Minibinder variants against a MarR family regulator from Allokutzneria

The target is a DNA-binding transcriptional regulator of the MarR family from Allokutzneria, possibly a single domain of it: MIQTVTPLSHAVDLSCTVGRLQRALRRASARAAGDSALSNAKVELLLAVGRQPGISVKEVATVLCAAANTVSTLVGDLAEAGLLLRERDPGNRRVVRLALTEDGRTTISDYQDQRRQIISAAAARLAEADRADIERVLPALHRLLEVIERS

The starting design is a 94-residue minibinder: SDEYYIYDNPEKGHIKIEFRRDGKLILEAHMYKRDDGSLQAWFWFRGKVKIIIYDAKTNELTLYDEKGNLKKLPLGDDPQQSIIDTLKEFFKQQ

Structure prediction before any mutation:
């Protein structure tokens, strides 16, 4: 099969599709978790911290596109729940850096296992070519994300 | 084979270091650089977060765990390389 691709001629469609996919995954995860579900904002915060141990509260706010006071409240709640470790930067005490605790890593691991199961069940209903295409494009999406985050 | 890769983002003062064995990621550390030359490296080891701090004011390298216990570490001429050398020791234990 020969793939014909025009360079990002459908950028709005890509953006909309990614957003809809993320929301659909969130809904599926919430249904599976039931009454014990963490809020979407708390899950996204834990995921961002897990990707980059030592990320600052300000950097988390930027990644999540959220107000600094909102992030500070979420961080406080998650630290009280034993899921986050907070440390002031020893050379600049105005900077607060974050890492997941062991319980926080377990929480995110369980969440990601659930998401993997949801995605795998859905992908099993796709044609093999579609699964291969999704896997093939993932590195390029990572590079696109990196470019966007640098601007 | 054992290898490591350094990903430097000077605009954010952030360095990611990946240690791999036969292509598999075994240890990942995130190092943050301050203007005064101080450094912090954050990583997980056996399910626990650990932090290595080079303090430019005292010229000391220290390991912290999530309970606040600390241990002084060997410091060479290059603090960044000293952190990497310490990370290599943790990597060998995996």
């Amino acid at each position: 099969m020969i793939q014909t691709v025009t360079p990002l001629s459908h950028a709005v469609d890509l953006s909309c599709t990614v957003g809809r996919l993320q929301r659909a995954l969130r809904r599926a995860s919430a249904r599976a978790a039931g009454d014990s579900a963490l809020s979407n904002a708390k899950v996204e915060l834990l995921l961002a911290v897990g990707r980059q141990p030592g990320i600052s509260v300000k950097e988390v706010a930027t990644v999540l596109c959220a107000a600094a006071n909102t992030v500070s409240t979420l961080v406080g709640d998650l630290a009280e729940a034993g899921l986050l470790l907070r440390e002031r930067d020893p050379g600049n005490r105005r900077v607060v850096r974050l890492a997941l605790t062991e319980d926080g890593r377990t929480t995110i691991s369980d969440y990601q296992d659930q998401r993997r199961q949801i995605i795998s069940a859905a992908a099993a209903r796709l044609a093999e070519a579609d699964r291969a295409d999704i896997e093939r494009v993932l590195p390029a999406l990572h590079r696109l994300l990196e470019v966007i985050e640098r601007s | 084979s054992d290898e490591y890769y350094i990903y430097d983002n000077p605009e954010k003062g952030h360095i990611k270091i990946e240690f791999r064995r036969d292509g598999k990621l075994i240890l990942e550390a995130h190092m943050y650089k301050r203007d005064d030359g101080s450094l912090q490296a954050w990583f997980w080891f056996r399910g626990k977060v650990k932090i290595i701090i080079y303090d430019a004011k005292t010229n000391e390298l220290t390991l912290y765990d999530e309970k606040g216990n600390l241990k002084k570490l060997p410091l060479g001429d290059d603090p960044q390389q000293s952190i990497i050398d310490t990370l290599k020791e943790f990597f060998k234990q995996q």

The site takes in the target's Gln52 to Ile55 loop, the strands carrying Glu87 and Arg97 to Leu100, the Asp89 to Asn92 loop between them, and helical residues including Glu59, Glu102 and Arg105. The starting binder meets it with a set of strands, presenting His14, His30, Tyr32, Arg34, Gln40, Trp42, Trp44, Lys48, Val49 and Ile53. All structures and changes in binding described here are computed, and none has been checked by measurement. Each trial is compared with the baseline, meaning the best design up to that point.

Trial 1. Tyr64Lys gives a better predicted binder than the starting design. The tyrosine, on binder strand 6, has no stable contact with the target, whereas the lysine lies against target Glu87 and forms a salt bridge with it, a likely source of the gain. Elsewhere, binder Lys12 pairs with target Glu59, and binder Trp42 and Ile51 reach target Leu98 and Glu87 respectively, while binder Gln40 loses its hydrogen bond to target Asp89. Lys64 is carried forward.

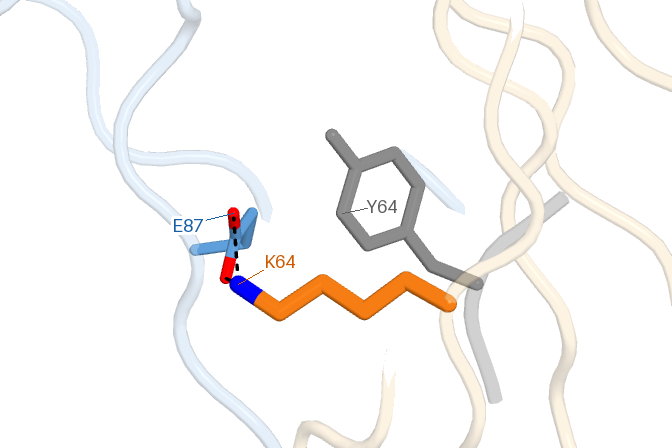
Tyr64Lys beside target Glu87, with the old side chain in gray, the new one in orange and the target in blue. Each close-up shows one of several predicted models, with close polar atoms joined by dashes; the description keeps to bonds found in a majority of the models.

Trial 2. Glu28Lys comes out behind in the prediction. The glutamate, on binder strand 3, only grazes target Arg51, and the lysine finds no lasting partner. Binder Lys12 loses its salt bridge to target Glu59, while binder Glu66 gains a hydrogen bond to the backbone of target Glu102. A positive charge near Arg51 may be unwelcome, but the direct contacts explain little. The baseline keeps Glu28.

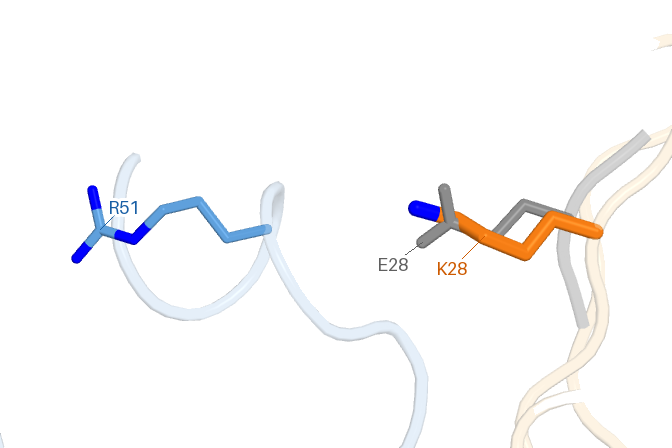
Glu28Lys shown with target Arg51.

Trial 3. Tyr32Gln is computed to be strongly unfavorable. From binder strand 3, the tyrosine hydrogen-bonds to target Gln52 and to the backbone of Pro53 and Ile55, and rests against Gly54 and Arg97. The mutant cannot be placed reliably on the target, so its contacts are unknown. Glutamine can form hydrogen bonds, but presumably lacks the reach and flat surface to do this job. Tyr32 stays.

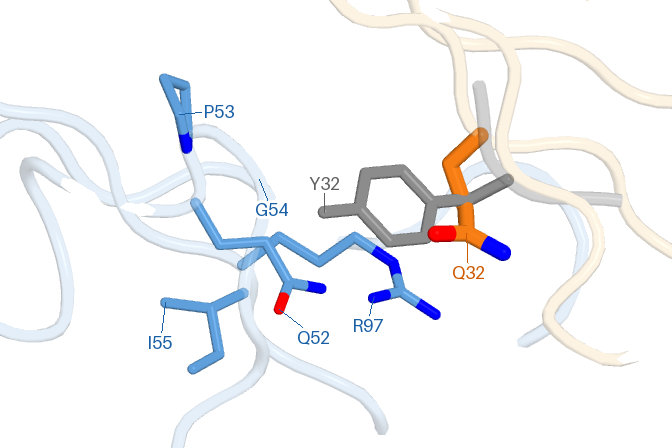
Tyr32Gln among target Gln52, Pro53, Gly54, Ile55 and Arg97.

Trial 4. Arg34Lys with Gln40Phe makes a much poorer predicted binder. In the baseline, Arg34 on strand 3 touches target Asp89 and Asn92, and Gln40 on strand 4 touches target Pro90. The mutations shorten one side chain and make the other bulky and nonpolar, which may spoil the fit to this target loop. No dependable model of the complex emerges, and neither mutation can be blamed individually. Both are dropped.

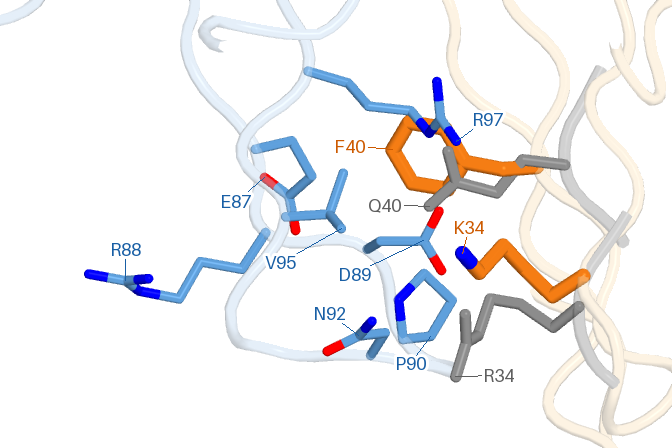
Arg34Lys and Gln40Phe with target residues including Asp89, Pro90 and Asn92.

Trial 5. Tyr32Arg falls far behind the baseline in the prediction. The tyrosine's bonds to the target's Gln52 to Ile55 loop give way to an uncertain binding arrangement. Arginine has length, but it is flexible and would bring a positive charge close to target Arg97, either of which could contribute. The baseline is unchanged.

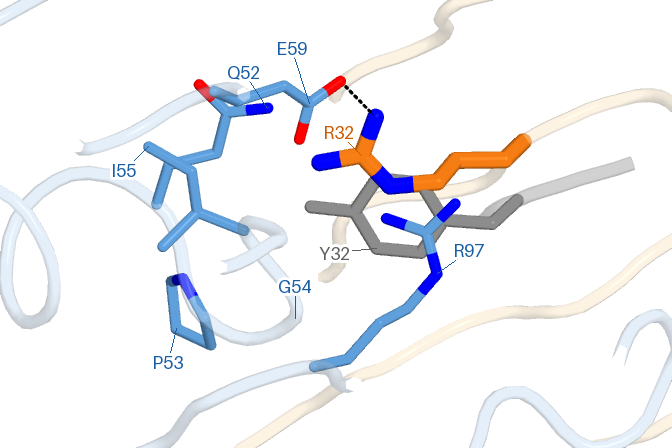
Tyr32Arg with the target's Gln52 to Ile55 loop, Glu59 and Arg97.

Trial 6. Trp44Gln yields a poorer predicted binder. The tryptophan, on binder strand 4, covers target Pro53, Leu100, Thr101 and Arg105. Glutamine retains only Arg105, to which it adds a hydrogen bond. The backbone of binder Gly47 also bonds to that arginine, and binder Val49 and Glu66 meet target Leu85. In this setting, the additions apparently fail to repay the lost ring packing, and the mutation is not kept.

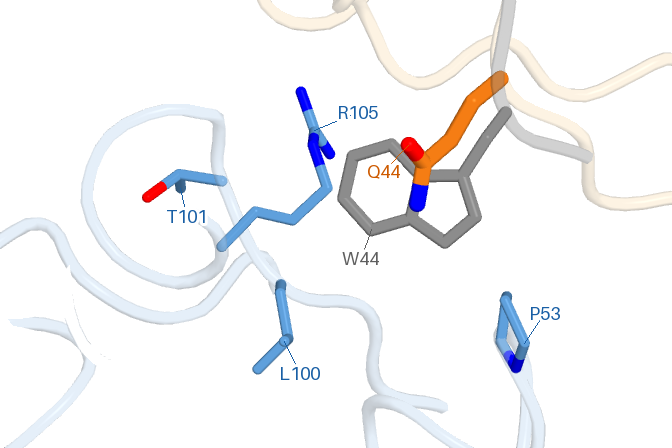
Trp44Gln facing target Pro53, Leu100, Thr101 and Arg105.

Trial 7. With Tyr32Lys, the design is a far poorer predicted binder. There is no trustworthy placement from which to read the lysine's contacts. It has neither the ring that lies on target Gly54 and Arg97 nor the tyrosine's hydroxyl. Repulsion from Arg97 is possible, but neutral glutamine also fares very badly, so charge is unlikely to be the whole reason. Tyr32 is retained.

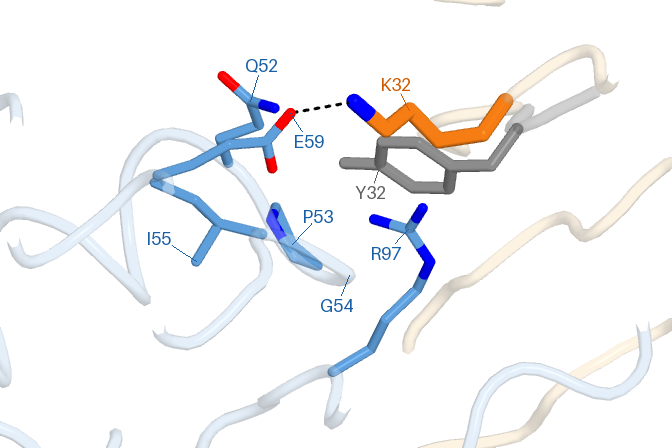
Tyr32Lys alongside target Gln52 to Ile55, Glu59 and Arg97.

Trial 8. Tyr32Glu and Trp44Tyr together are computed to be unfavorable. Binder Glu32 forms a salt bridge with target Arg97 but gives up the Gln52 to Ile55 loop. Binder Tyr44 keeps target Pro53, Leu100 and Arg105, exchanges Thr101 for Ala99, and hydrogen-bonds to the Leu100 backbone. Binder Lys12, Arg34 and Trp42 lose contact with target Glu59, Asp89 and Leu98 respectively. The missing loop bonds are a plausible cause, although the mutations are not separated. Neither is adopted.

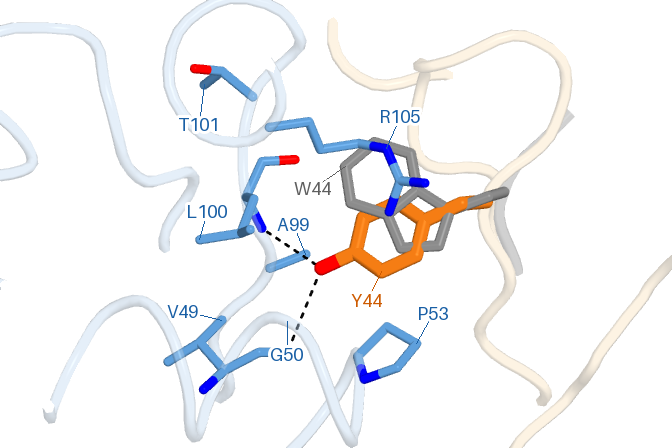
Trp44Tyr with target residues including Pro53, Ala99, Leu100 and Arg105.

Trial 9. Trp42Phe comes out ahead in the prediction. On binder strand 4, phenylalanine preserves the tryptophan's packing against target Pro53, Gly54, Glu87, Arg97 and Ala99, losing only Leu98. Binder Glu66 now touches target Thr101 and hydrogen-bonds to the backbone of Glu102, though it also approaches that residue's negative charge. The smaller ring may let the surrounding surfaces settle together more comfortably. Phe42 joins Lys64 in the baseline.

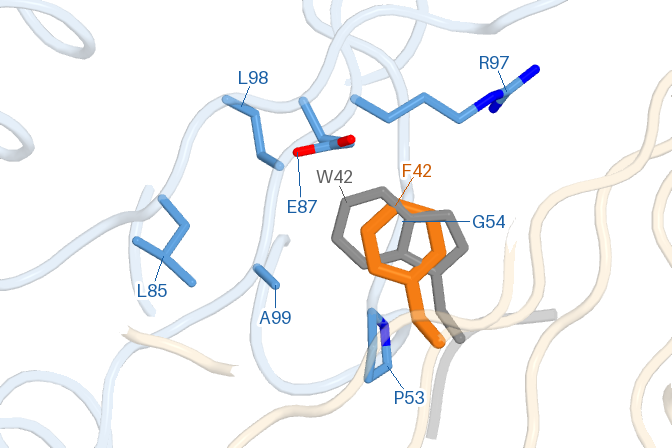
Trp42Phe amid target Pro53, Gly54, Leu85, Glu87 and Arg97 to Ala99.

Trial 10. Combining Tyr32Asn with Trp44Asp produces a poorer predicted binder. Binder Asn32 hydrogen-bonds to target Arg97 and the Gly54 backbone, replacing the tyrosine's bonds to Gln52, Pro53 and Ile55. Binder Asp44 makes a salt bridge with target Arg105 but leaves Pro53 and Leu100. The close approach of like charges between binder Glu66 and target Glu102 also disappears. These polar gains seem too small to replace both rings, and the baseline stands.

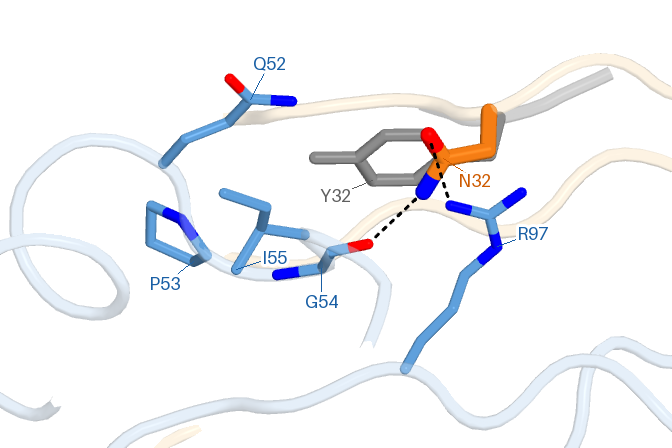
Tyr32Asn next to target Gln52 to Ile55 and Arg97.

Trial 11. Arg34Ser with Trp44Asn is computed to be favorable. In this baseline, binder Arg34 forms a salt bridge with target Asp89 but sits near the positive charge of target Arg97. Serine hydrogen-bonds to Asp89 and keeps the contact with target Gly91, without that repulsion. Binder Asn44 touches only target Arg105, giving up Pro53 and Leu100. Since a similar loss accompanies the setback with Trp44Gln, serine may supply the gain, but no variant isolates it. Both mutations enter the baseline.

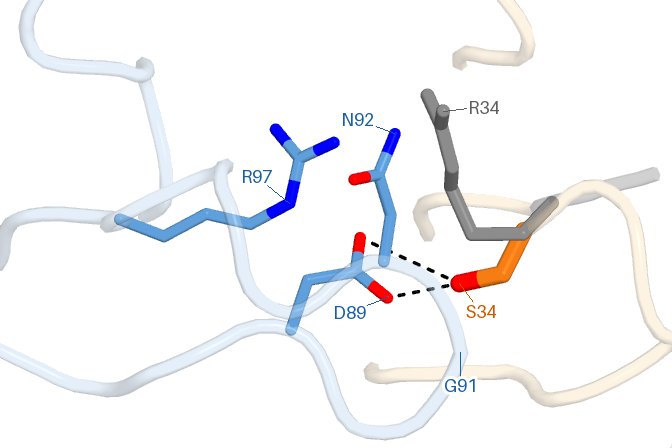
Arg34Ser near target Asp89, Gly91, Asn92 and Arg97.

Trial 12. Tyr54Arg leaves predicted binding about the same. The tyrosine, on binder strand 5, merely brushes target Pro90, and the arginine makes no persistent contact. A position so peripheral probably has little to gain or lose. The baseline retains Tyr54.

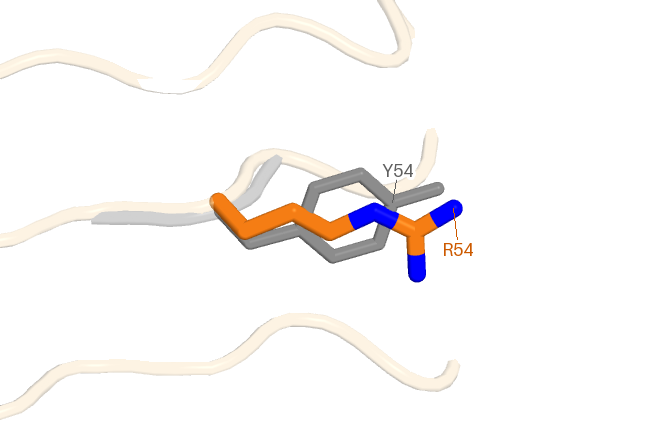
Tyr54Arg, with no target residue close enough to be drawn.

Trial 13. Glu28Trp comes out roughly level in the prediction. The glutamate's marginal contact with target Arg51 goes, and the large ring finds nothing to settle against. Binder Lys12 also loses its salt bridge to target Glu59, which suggests that this pair is dispensable and that its loss alone does not explain Glu28Lys. The mutation is not carried forward.

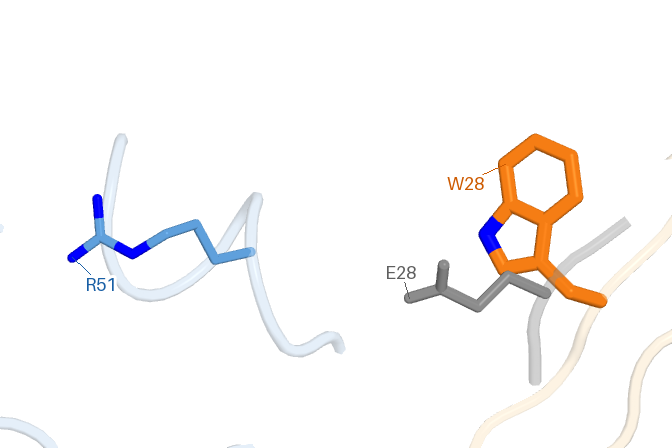
Glu28Trp shown with target Arg51.

Trial 14. Gln40Lys plus Asn44Glu comes out behind in the prediction. Binder Lys40 keeps the glutamine's hydrogen bond to the backbone of target Arg88 and trades contact with Pro90 for a salt bridge to Glu87. Binder Glu44 stays against target Arg105 and adds a salt bridge there. Meanwhile, binder Ser38 and Glu66 lose their packing against target Pro90 and Glu102 respectively. The charge pairs may not repay the lost packing, especially as Glu87 already has a partner in binder Lys64. Both mutations are set aside.

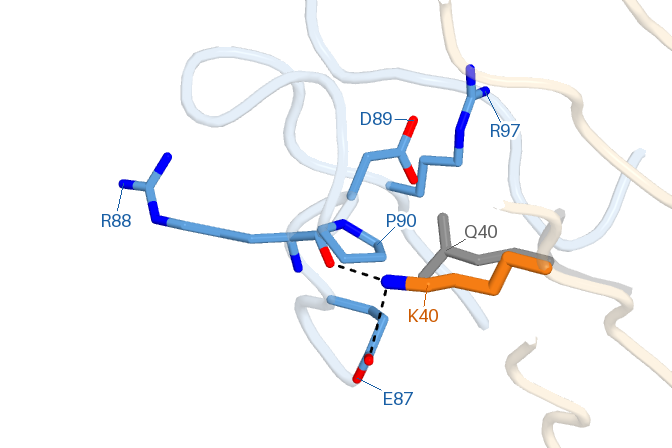
Gln40Lys beside target Glu87 to Pro90 and Arg97.

Trial 15. Tyr32Phe paired with Lys64Met is a poorer predicted binder than the baseline. Binder Phe32 still lies on target Gly54 and Arg97 but, lacking a hydroxyl, loses the hydrogen bonds to the loop. Binder Met64 still touches target Glu87 but cannot form a salt bridge. Binder Lys12 also parts from target Glu59, and binder Phe42 from target Glu87. Packing alone appears insufficient, though the cost cannot be divided between the two positions. Tyr32 and Lys64 remain.

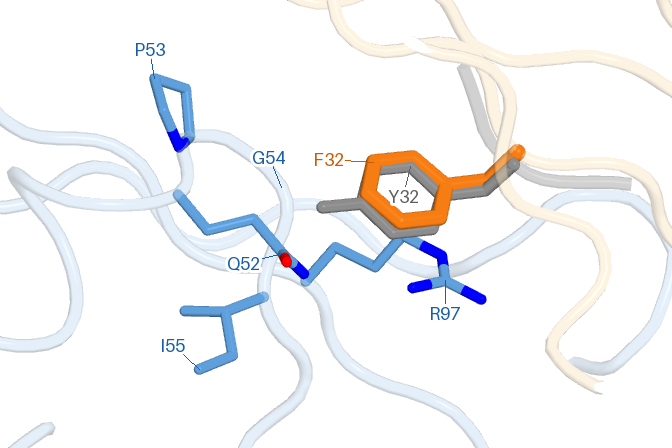
Tyr32Phe with target Gln52, Pro53, Gly54, Ile55 and Arg97.

Trial 16. Ser34Leu and Gly47Lys are jointly computed to be unfavorable. Binder Leu34 rests on target Asp89 and Pro90, losing the serine's hydrogen bond to Asp89 and its contact with Gly91. In a binder loop, Gly47 only skims target Glu102 and Arg105, while Lys47 lies against Glu102 without a salt bridge. Binder Ser38 and Glu66 lose their packing against target Pro90 and Glu102 respectively. A nonpolar group against an aspartate may be costly, but either mutation could be responsible. Neither is kept.

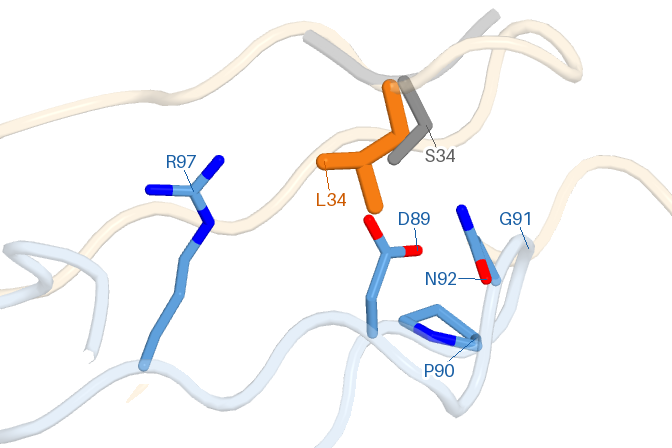
Ser34Leu at the target's Asp89 to Asn92 loop and Arg97.

The best design of the series carries Arg34Ser, Trp42Phe, Trp44Asn and Tyr64Lys. It is a far better predicted binder than the start, and its interface is modelled with confidence.

Its sequence is: SDEYYIYDNPEKGHIKIEFRRDGKLILEAHMYKSDDGSLQAFFNFRGKVKIIIYDAKTNELTLKDEKGNLKKLPLGDDPQQSIIDTLKEFFKQQ

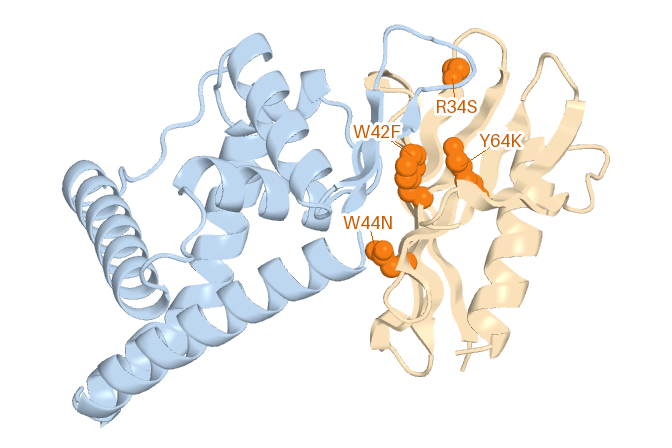
The whole final complex, with the target in pale blue, the binder in pale orange and the side chains that differ from the start as orange spheres.

Against this target, the predictions most consistently favor tyrosine at binder position 32, where it hydrogen-bonds to the target's Gln52 to Ile55 loop and lays its ring on Gly54 and Arg97. They prefer phenylalanine to tryptophan at binder position 42, over target Pro53 and Ala99, and favor lysine at binder position 64, opposite target Glu87. Each of these preferences is supported by a mutation tested alone.

Small polar residues at binder positions 34 and 44 are favored as a pair, with serine meeting target Asp89 and asparagine meeting target Arg105. Binder Gln40 suits target Arg88 and Pro90, although its replacements appear only in double mutants. Further modelled contacts, never varied, include binder His14 and His30 on target Gln52, binder Val49 on target Ala99, and binder Lys48 and Glu66 at target Glu102.

The predictions argue against replacing binder Tyr32, especially with glutamine, arginine or lysine, and more tentatively against bulky nonpolar residues facing target Asp89 and Pro90. The substitutions tried at the peripheral binder positions 28 and 54 bring no gain. A new salt bridge is favored where it engages a previously idle position, as with Lys64, but designs that acquire one while giving up established packing at the mutated positions come out behind in the prediction.